Side-chain swaps in a minibinder against a plant Fe2OG dioxygenase

The target, an Fe2OG dioxygenase domain-containing protein from Pentapetalae: MAEPLIPTVDLSPFTKNDEDGKKKAMEVITKACSEYGFFQIVNHGVPINLLQRALDLSKVFFEYPSDEKLKSSPASNAPLPAGYNTQPQQSPDKNEYLLMFPPGSTFNVFPQNPPDFRVLEDVFSKLTETGLLVETIVNQCLGLPPNFLKEYNHDRSWDFMVALRYFPATESENNGLTEHEDSNCISLVFQDEAGGLEVSKDGEWIPVIPAKGTLVVNISDVIQKNASNLMCFPTKLAKRI

The starting binder, 71 residues long: EKYPLKNGNKKLIKFLKEMVDEDEELTEEELDELEDLYEEFENLVENGDDTLASFMKYMSQFREFMRRKRQ

Here is the predicted structure of the unmutated complex.
Amino acid sequence: MAEPLIPTVDLSPFTKNDEDGKKKAMEVITKACSEYGFFQIVNHGVPINLLQRALDLSKVFFEYPSDEKLKSSPASNAPLPAGYNTQPQQSPDKNEYLLMFPPGSTFNVFPQNPPDFRVLEDVFSKLTETGLLVETIVNQCLGLPPNFLKEYNHDRSWDFMVALRYFPATESENNGLTEHEDSNCISLVFQDEAGGLEVSKDGEWIPVIPAKGTLVVNISDVIQKNASNLMCFPTKLAKRI
Amino acid sequence: EKYPLKNGNKKLIKFLKEMVDEDEELTEEELDELEDLYEEFENLVENGDDTLASFMKYMSQFREFMRRKRQ
């Protein structure tokens, strides 16, 4: 079978002031937004070794026994679920995750183990920078009023990042992450080599093949199925049907 | 139980007020709206819905509230 075509865009023209490269990149992004609602980016400004280290630290954490992971859970009276979370037994979505707000947020509960887990704060900061760049580009490509997405996301204190581990799926028991919101979302997603990320197009699920140095930009409702460890940085929520 | 629970009390309201610009006070109507959004989130989690999807829905609604309050 022919492999699904996931458009890939080089962002280097936007940092090099290469006007011809920018024009070509924006043509690809505009088409991807209208046809897919997602695309991949390279040369995006996030150091690849930093992304890989964050994934490696997250994998180590998720491999601990449950009693160790639960030390990083939100307090019972916490107003927000920052920290380590699992799904209720009756949920069709079988996963576990670490939820983080921006560096310095008093809501955060960071694991003490593995050591150096706080490297994920640096990842958060770099993803914020790339997310702002992508947001600006997409705003133009979608023909939105100037700064529309920037104003929509004006309070970056409420950005969050999730390190997500999916458990192995059975046919009927694990749908990955289900989106139930009516809002639009621009998310940056990084998956490990195991893959498992799928995106929805025209009612069909298209696998995203892991590629070194690549981030996935998602603008539409997305269900991630049969996941490996993911990091998601939503700037705008997406709805799934 | 690990998630925020059944607590429309002063702790939640204090957190919400700290996250709004300190130069602005929340009206009674605004506090009621924030409490309703949070109760919906709690109900989804208590019913066994995906907790991450429920949180994302809450955050979307909260961001909309903040945008309206700003202007």
């Amino acid at each position: 079978m022919a492999e699904p075509l996931i458009p890939t865009v080089d962002l280097s023209p936007f940092t090099k002031n290469d006007e011809d490269g920018k024009k070509k990149a924006m043509e690809v992004i505009t088409k991807a937004c209208s046809e897919y609602g997602f695309f991949q980016i390279v040369n995006h400004g996030v150091p690849i070794n930093l992304l890989q280290r964050a994934l490696d630290l997250s994998k180590v954490f998720f491999e601990y026994p449950s009693d160790e992971k639960l030390k990083s859970s939100p307090a019972s009276n916490a107003p927000l679920p920052a920290g380590y979370n699992t799904q209720p037994q009756q949920s069709p979505d079988k996963n576990e995750y670490l939820l983080m707000f921006p560096p310095g947020s008093t809501f955060n509960v960071f694991p003490q183990n593995p050591p150096d887990f706080r490297v994920l704060e640096d990842v958060f900061s770099k993803l914020t920078e790339t997310g702002l760049l992508v947001e600006t580009i997409v705003n133009q490509c979608l023909g939105l009023p100037p700064n529309f997405l920037k104003e929509y996301n004006h309070d970056r204190s409420w950005d969050f990042m999730v390190a997500l581990r999916y458990f192995p799926a059975t046919e009927s028991e694990n749908n990955g992450l289900t989106e139930h919101e009516d809002s639009n979302c621009i998310s940056l997603v990084f998956q490990d080599e195991a893959g498992g990320l799928e995106v929805s197009k025209d009612g069909e699920w298209i696998p995203v093949i892991p590629a070194k140095g690549t981030l996935v930009v998602n603008i539409s409702d997305v269900i991630q199925k049969n996941a490996s460890n993911l990091m998601c940085f939503p700037t705008k929520l997406a709805k799934r049907i | 139980e690990k998630y925020p629970l059944k607590n429309g009390n002063k702790k939640l309201i204090k957190f919400l007020k700290e996250m709004v610009d300190e130069d602005e006070e929340l009206t009674e109507e605004e506090l009621d709206e924030l409490e309703d959004l949070y109760e919906e989130f709690e109900n989804l989690v208590e019913n066994g819905d995906d907790t991450l999807a429920s949180f994302m829905k809450y955050m979307s609604q909260f961001r909309e509230f903040m945008r309206r309050k700003r202007q």

The binder's three helices faced a site that combined exposed nonpolar target residues, including Pro79, Phe107, Trp158 and Phe160, with polar ones such as Gln87 and Asp93. All structures and outcomes here were computed, so each verdict reflects a predicted interface and no laboratory measurement. Each candidate was made from the best design so far, the incumbent, and compared with it.

The first candidate carried Ala53Gln in helix 3, where alanine grazed the target's Thr178. Predicted binding was essentially unchanged, and the swap was not kept. Glutamine formed a hydrogen bond to the target's Asp93, which may only have repaid the cost of taking both groups away from water.

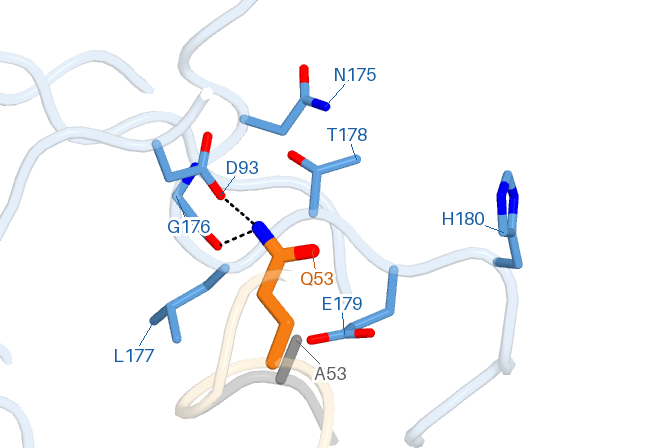
Ala53Gln near target Asp93 and Thr178, with the old side chain gray, the new one orange and target residues blue. Throughout, dashed lines are the polar contacts of just the one model drawn; the text counts only contacts that most of the models share.

Asp50His + Leu52Ser altered a loop aspartate that hydrogen-bonded to target Gln87 and a helix 3 leucine lying against target Tyr97, Val162 and Leu177. The candidate came out far behind in the prediction. It could not be placed reliably on the target, so contacts offered no explanation and neither swap could be singled out.

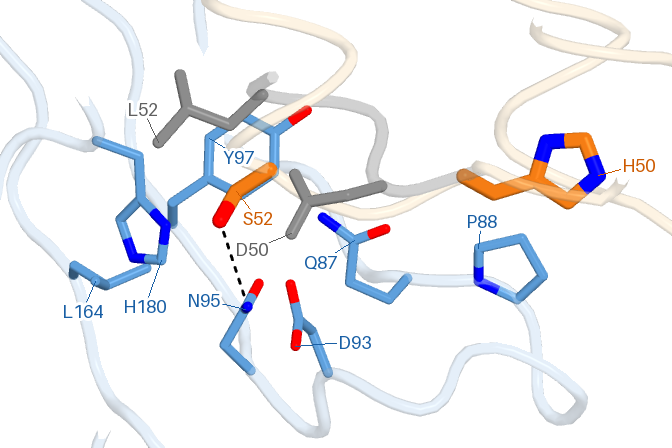
Asp50His + Leu52Ser with target Gln87, Asp93 and Tyr97.

Arg70Leu, near the end of helix 3, replaced an arginine hydrogen-bonded to the target's His154. The swap was predicted to be neutral and was set aside. Leucine only brushed the histidine, suggesting that the original bond contributed little.

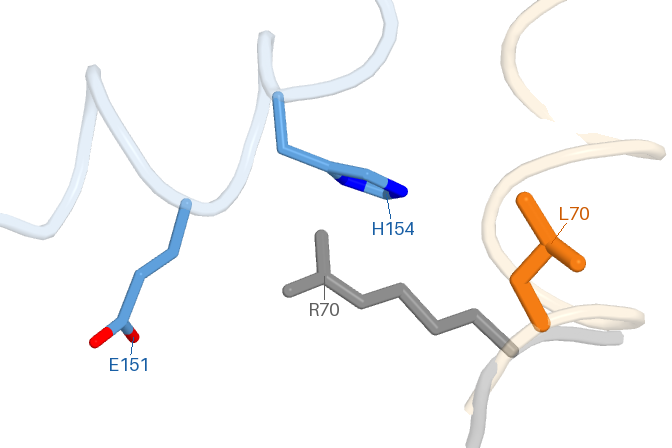
Arg70Leu beside target Glu151 and His154.

Phe41Ile + Phe62Arg removed aromatic rings from helices 2 and 3, which had rested on target Pro81 and Trp158, respectively. The modelled interaction became much weaker. Ile41 made no lasting contact, Arg62 still lay against Trp158, and the binder's Tyr38 lost its hold on target Pro79. Poorer nonpolar packing at either position could have been responsible.

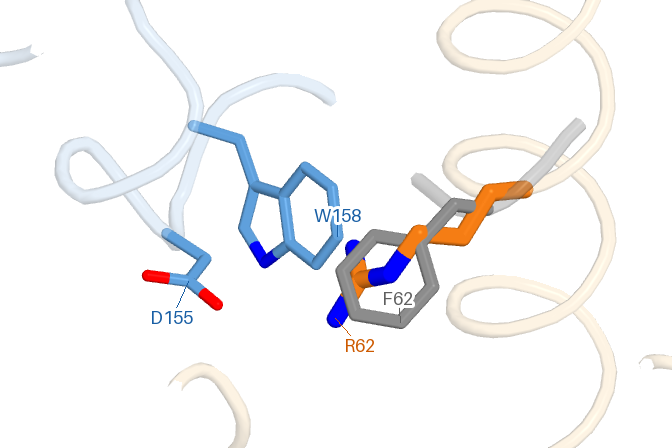
Phe62Arg with target Asp155 and Trp158.

Phe15Tyr added a hydroxyl to a helix 1 ring that touched the target's Pro79 and Phe107. The prediction put it about level with the incumbent, which stayed. Tyrosine kept Phe107 and exchanged Pro79 for target Trp158, apparently an even trade.

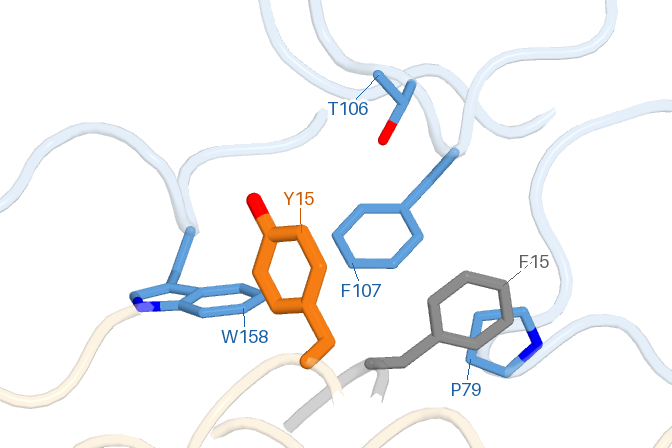
Phe15Tyr among target Pro79, Phe107 and Trp158.

In helix 2, Tyr38Val replaced a tyrosine that lay against target Pro79 and hydrogen-bonded to its backbone. Predicted binding was reduced. Valine made no steady contact, probably because it lacks both the reach and the hydroxyl needed to engage that loop.

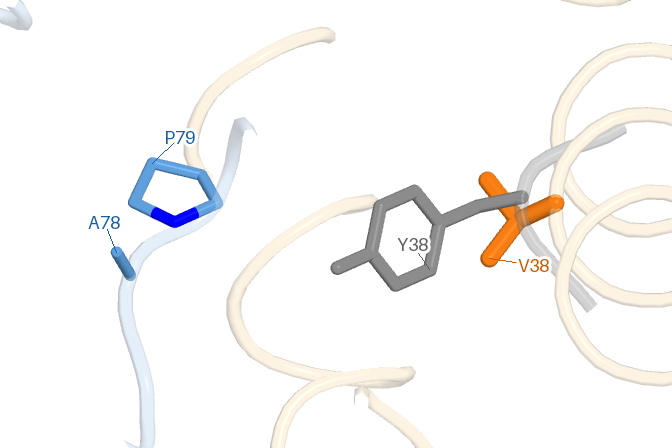
Tyr38Val near target Ala78 and Pro79.

Thr51Asn + Lys57Asn changed helix 3. Threonine had hydrogen-bonded to target Gln87 and Tyr97 and leaned on Pro88, whereas lysine merely skimmed target Glu181. The pair was predicted to diminish binding sharply. Both asparagines made only glancing contacts. Loss of the threonine's bonds was a plausible cause, although the swaps were not separated.

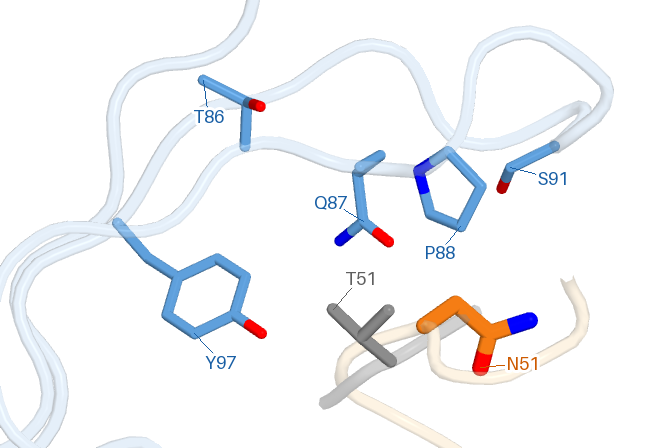
Thr51Asn with target Gln87, Pro88, Ser91 and Tyr97.

Thr51Met changed the same threonine alone. This candidate fell behind in the prediction. Methionine preserved the bond from its backbone to target Gln87 but lost the side-chain bonds and the contact with target Pro88. Together with the asparagine result, this suggested that the site suits a short side chain with a precisely placed hydroxyl.

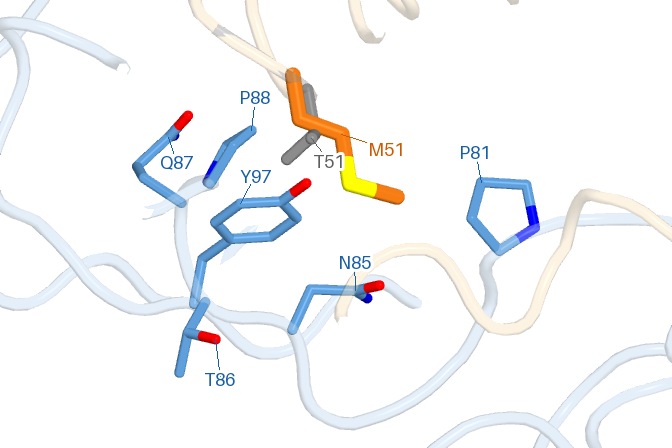
Thr51Met with target Gln87, Pro88 and Tyr97.

Pro4Leu replaced a proline in the binder's opening loop, at the fringe of target Ser76 and Ala78. Predicted binding improved, and the candidate became the incumbent. Leucine itself had no stable contact, but the binder shifted: its Lys11 and Lys14 hydrogen-bonded to the target backbone at Ser76 and Asn77, and Lys14 also met Pro79. The benefit therefore seemed indirect, arising from the seating of helix 1.

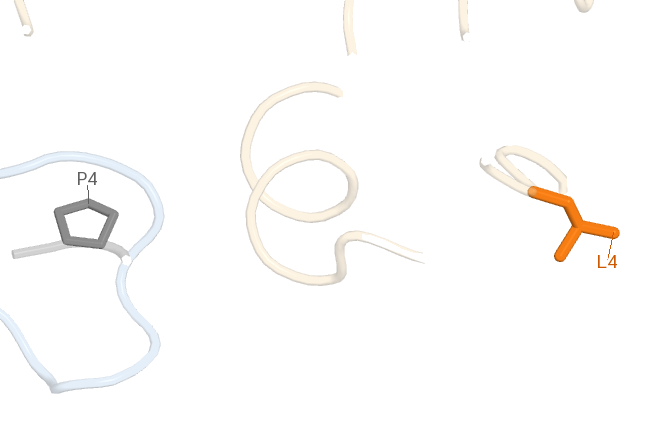
Pro4Leu, with the old binder laid onto the new pose and no target residue close enough to draw.

Arg67Tyr exchanged a helix 3 arginine that lay against target Tyr152 and hydrogen-bonded to it. The modelled interaction grew stronger, and the swap was carried forward with Leu4. Tyrosine spread across the target's Phe148, Glu151 and Tyr152. A broad ring probably covered this partly aromatic helix face better than a flexible, charged chain.

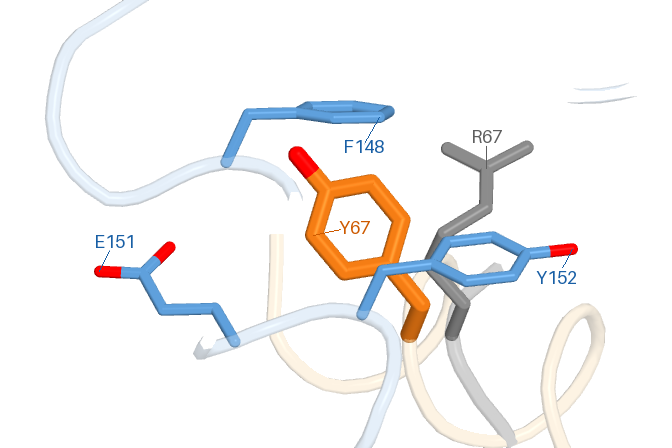
Arg67Tyr against target Phe148, Glu151 and Tyr152.

Met19Tyr + Arg63Ala changed neighbors of the target's Trp158. Met19, in helix 1, touched it along with Phe101 and Phe107, while Arg63, in helix 3, lay against it and bonded to its backbone. The combination was predicted to be deleterious. Tyr19 gained contacts, including a hydrogen bond to target Ser105, and Ala63 met target Lys236, but both positions lost their hydrogen bonds to Trp158. Those losses may have outweighed the added packing.

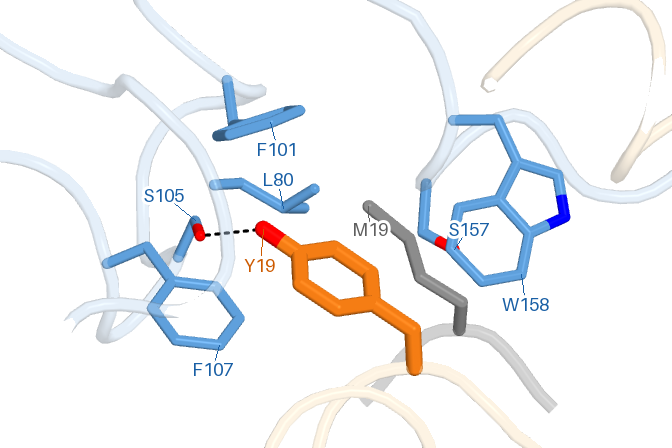
Met19Tyr among target Phe101, Ser105, Phe107 and Trp158.

Tyr38Phe removed only the hydroxyl that bonded to the backbone of target Pro79. The candidate came out behind in the prediction. Its ring still rested on the proline, so the hydrogen bond, also missing with valine, appeared to be what made tyrosine preferable.

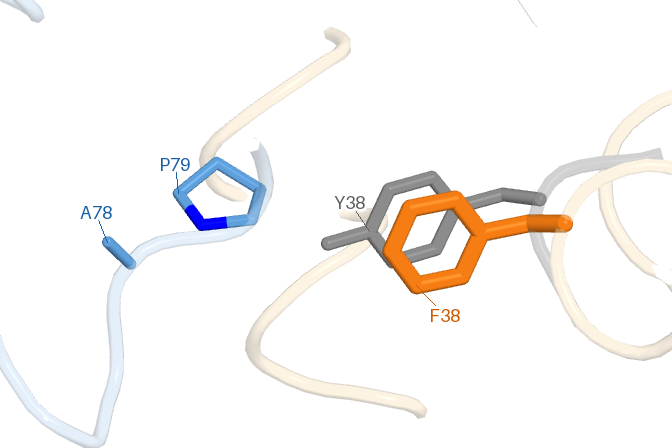
Tyr38Phe near target Ala78 and Pro79.

Leu4Pro + Asp21Pro restored the original residue at position 4, where leucine had no regular partner, and replaced a loop aspartate that grazed target His154. The pair was predicted to boost binding and joined Tyr67 in the new incumbent. Pro4 made no steady contact and Pro21 only brushed target Asp155, so contacts did not explain the gain. A stiffer loop or the removal of negative charge near Asp155 might have helped, but Asp21Pro was never tested alone.

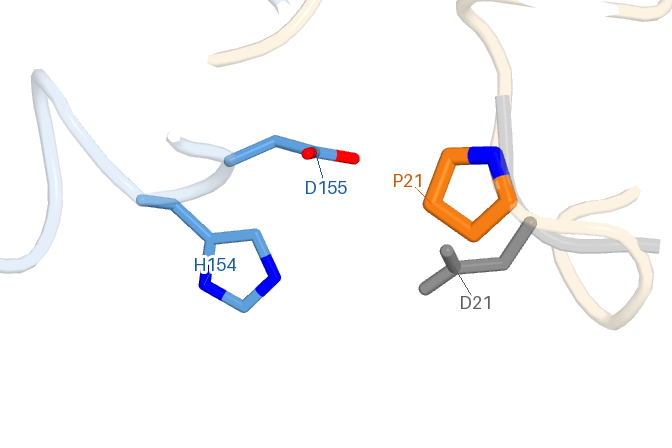
Asp21Pro beside target His154 and Asp155.

Glu18Tyr + Phe55Lys replaced a helix 1 glutamate bonded to target Ser105 and Thr106, and a helix 3 ring nestled among target Leu80, Pro81, Leu99, Phe101 and Phe160. Predicted binding was greatly reduced. In a shifted pose, Tyr18 kept a bond to Ser105 but lost Thr106, while Lys55 left most of the nonpolar cluster and bonded to target Asn85 and Tyr97. A charge probably suited that cluster poorly, though either swap could have contributed.

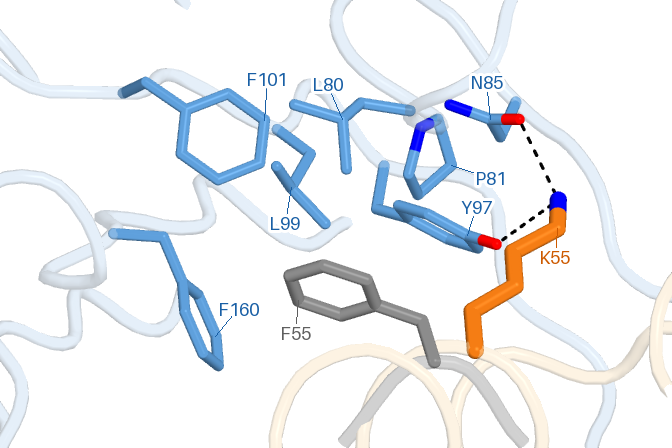
Phe55Lys with target Pro81, Asn85, Tyr97, Leu99, Phe101 and Phe160.

Lys11Val + Phe15Tyr altered helix 1. Lysine had bonded to the backbone of target Ser76 and touched Asn77 and Pro79, and phenylalanine now contacted target Pro79, Leu80 and Phe107. The modelled interaction weakened greatly. The binder moved, leaving Val11 with only Pro79 and Tyr15 against target Phe107 and Trp158. Since Phe15Tyr alone had been neutral, suspicion fell on losing the lysine, although that test had used an earlier incumbent.

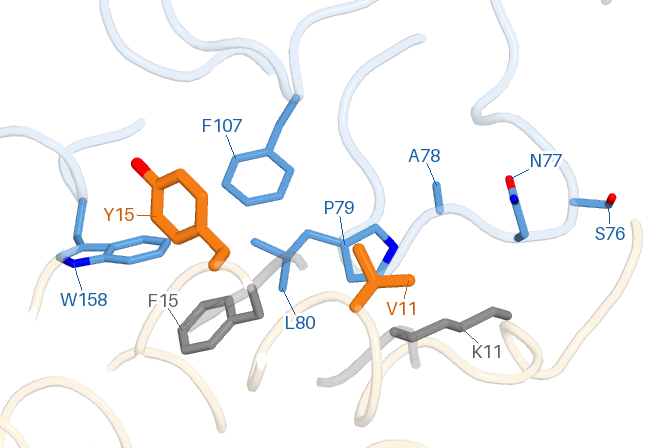
Lys11Val + Phe15Tyr with target Ser76, Asn77, Pro79, Phe107 and Trp158.

The best design overall thus differed from the start by Asp21Pro + Arg67Tyr, position 4 having returned to proline. It finished far ahead of the starting binder in the prediction.

Its sequence: EKYPLKNGNKKLIKFLKEMVPEDEELTEEELDELEDLYEEFENLVENGDDTLASFMKYMSQFREFMYRKRQ

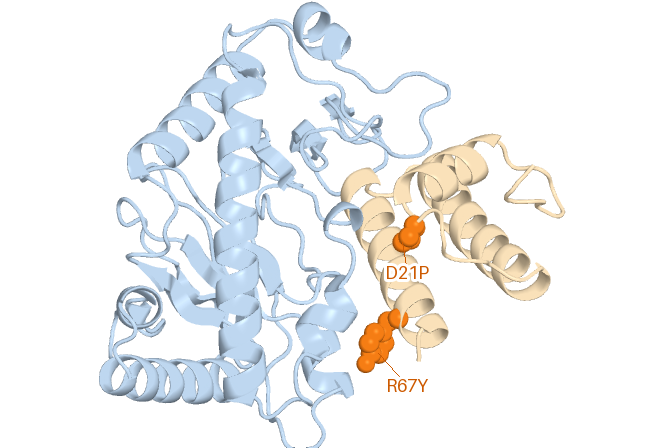
The final complex, with the target pale blue, the binder pale orange and the side chains changed by Asp21Pro + Arg67Tyr as orange spheres.

Against this target, the predictions favored a nonpolar center surrounded by well-placed hydrogen bonds. In the best design, binder Phe55 sat among target Leu99, Phe101 and Phe160, Phe15 and Met19 covered target Phe107, and Met19, Phe62 and Arg63 gathered around target Trp158. Single swaps gave the clearest preferences: tyrosine at binder position 38 to bond to the target's Pro79 backbone, threonine at 51 for target Gln87 and Tyr97, and tyrosine at 67 for the target helix bearing Phe148 and Tyr152. Paired swaps gave less direct support to the binder's Lys11, Glu18, Pro21, Phe41, Asp50 and Leu52, while positions 53 and 70 tolerated the changes tried. The predictions argued against removing the hydroxyls at 38 and 51 and, more tentatively, against replacing central aromatic rings with charged side chains or giving up hydrogen bonds to target Ser76 and Trp158.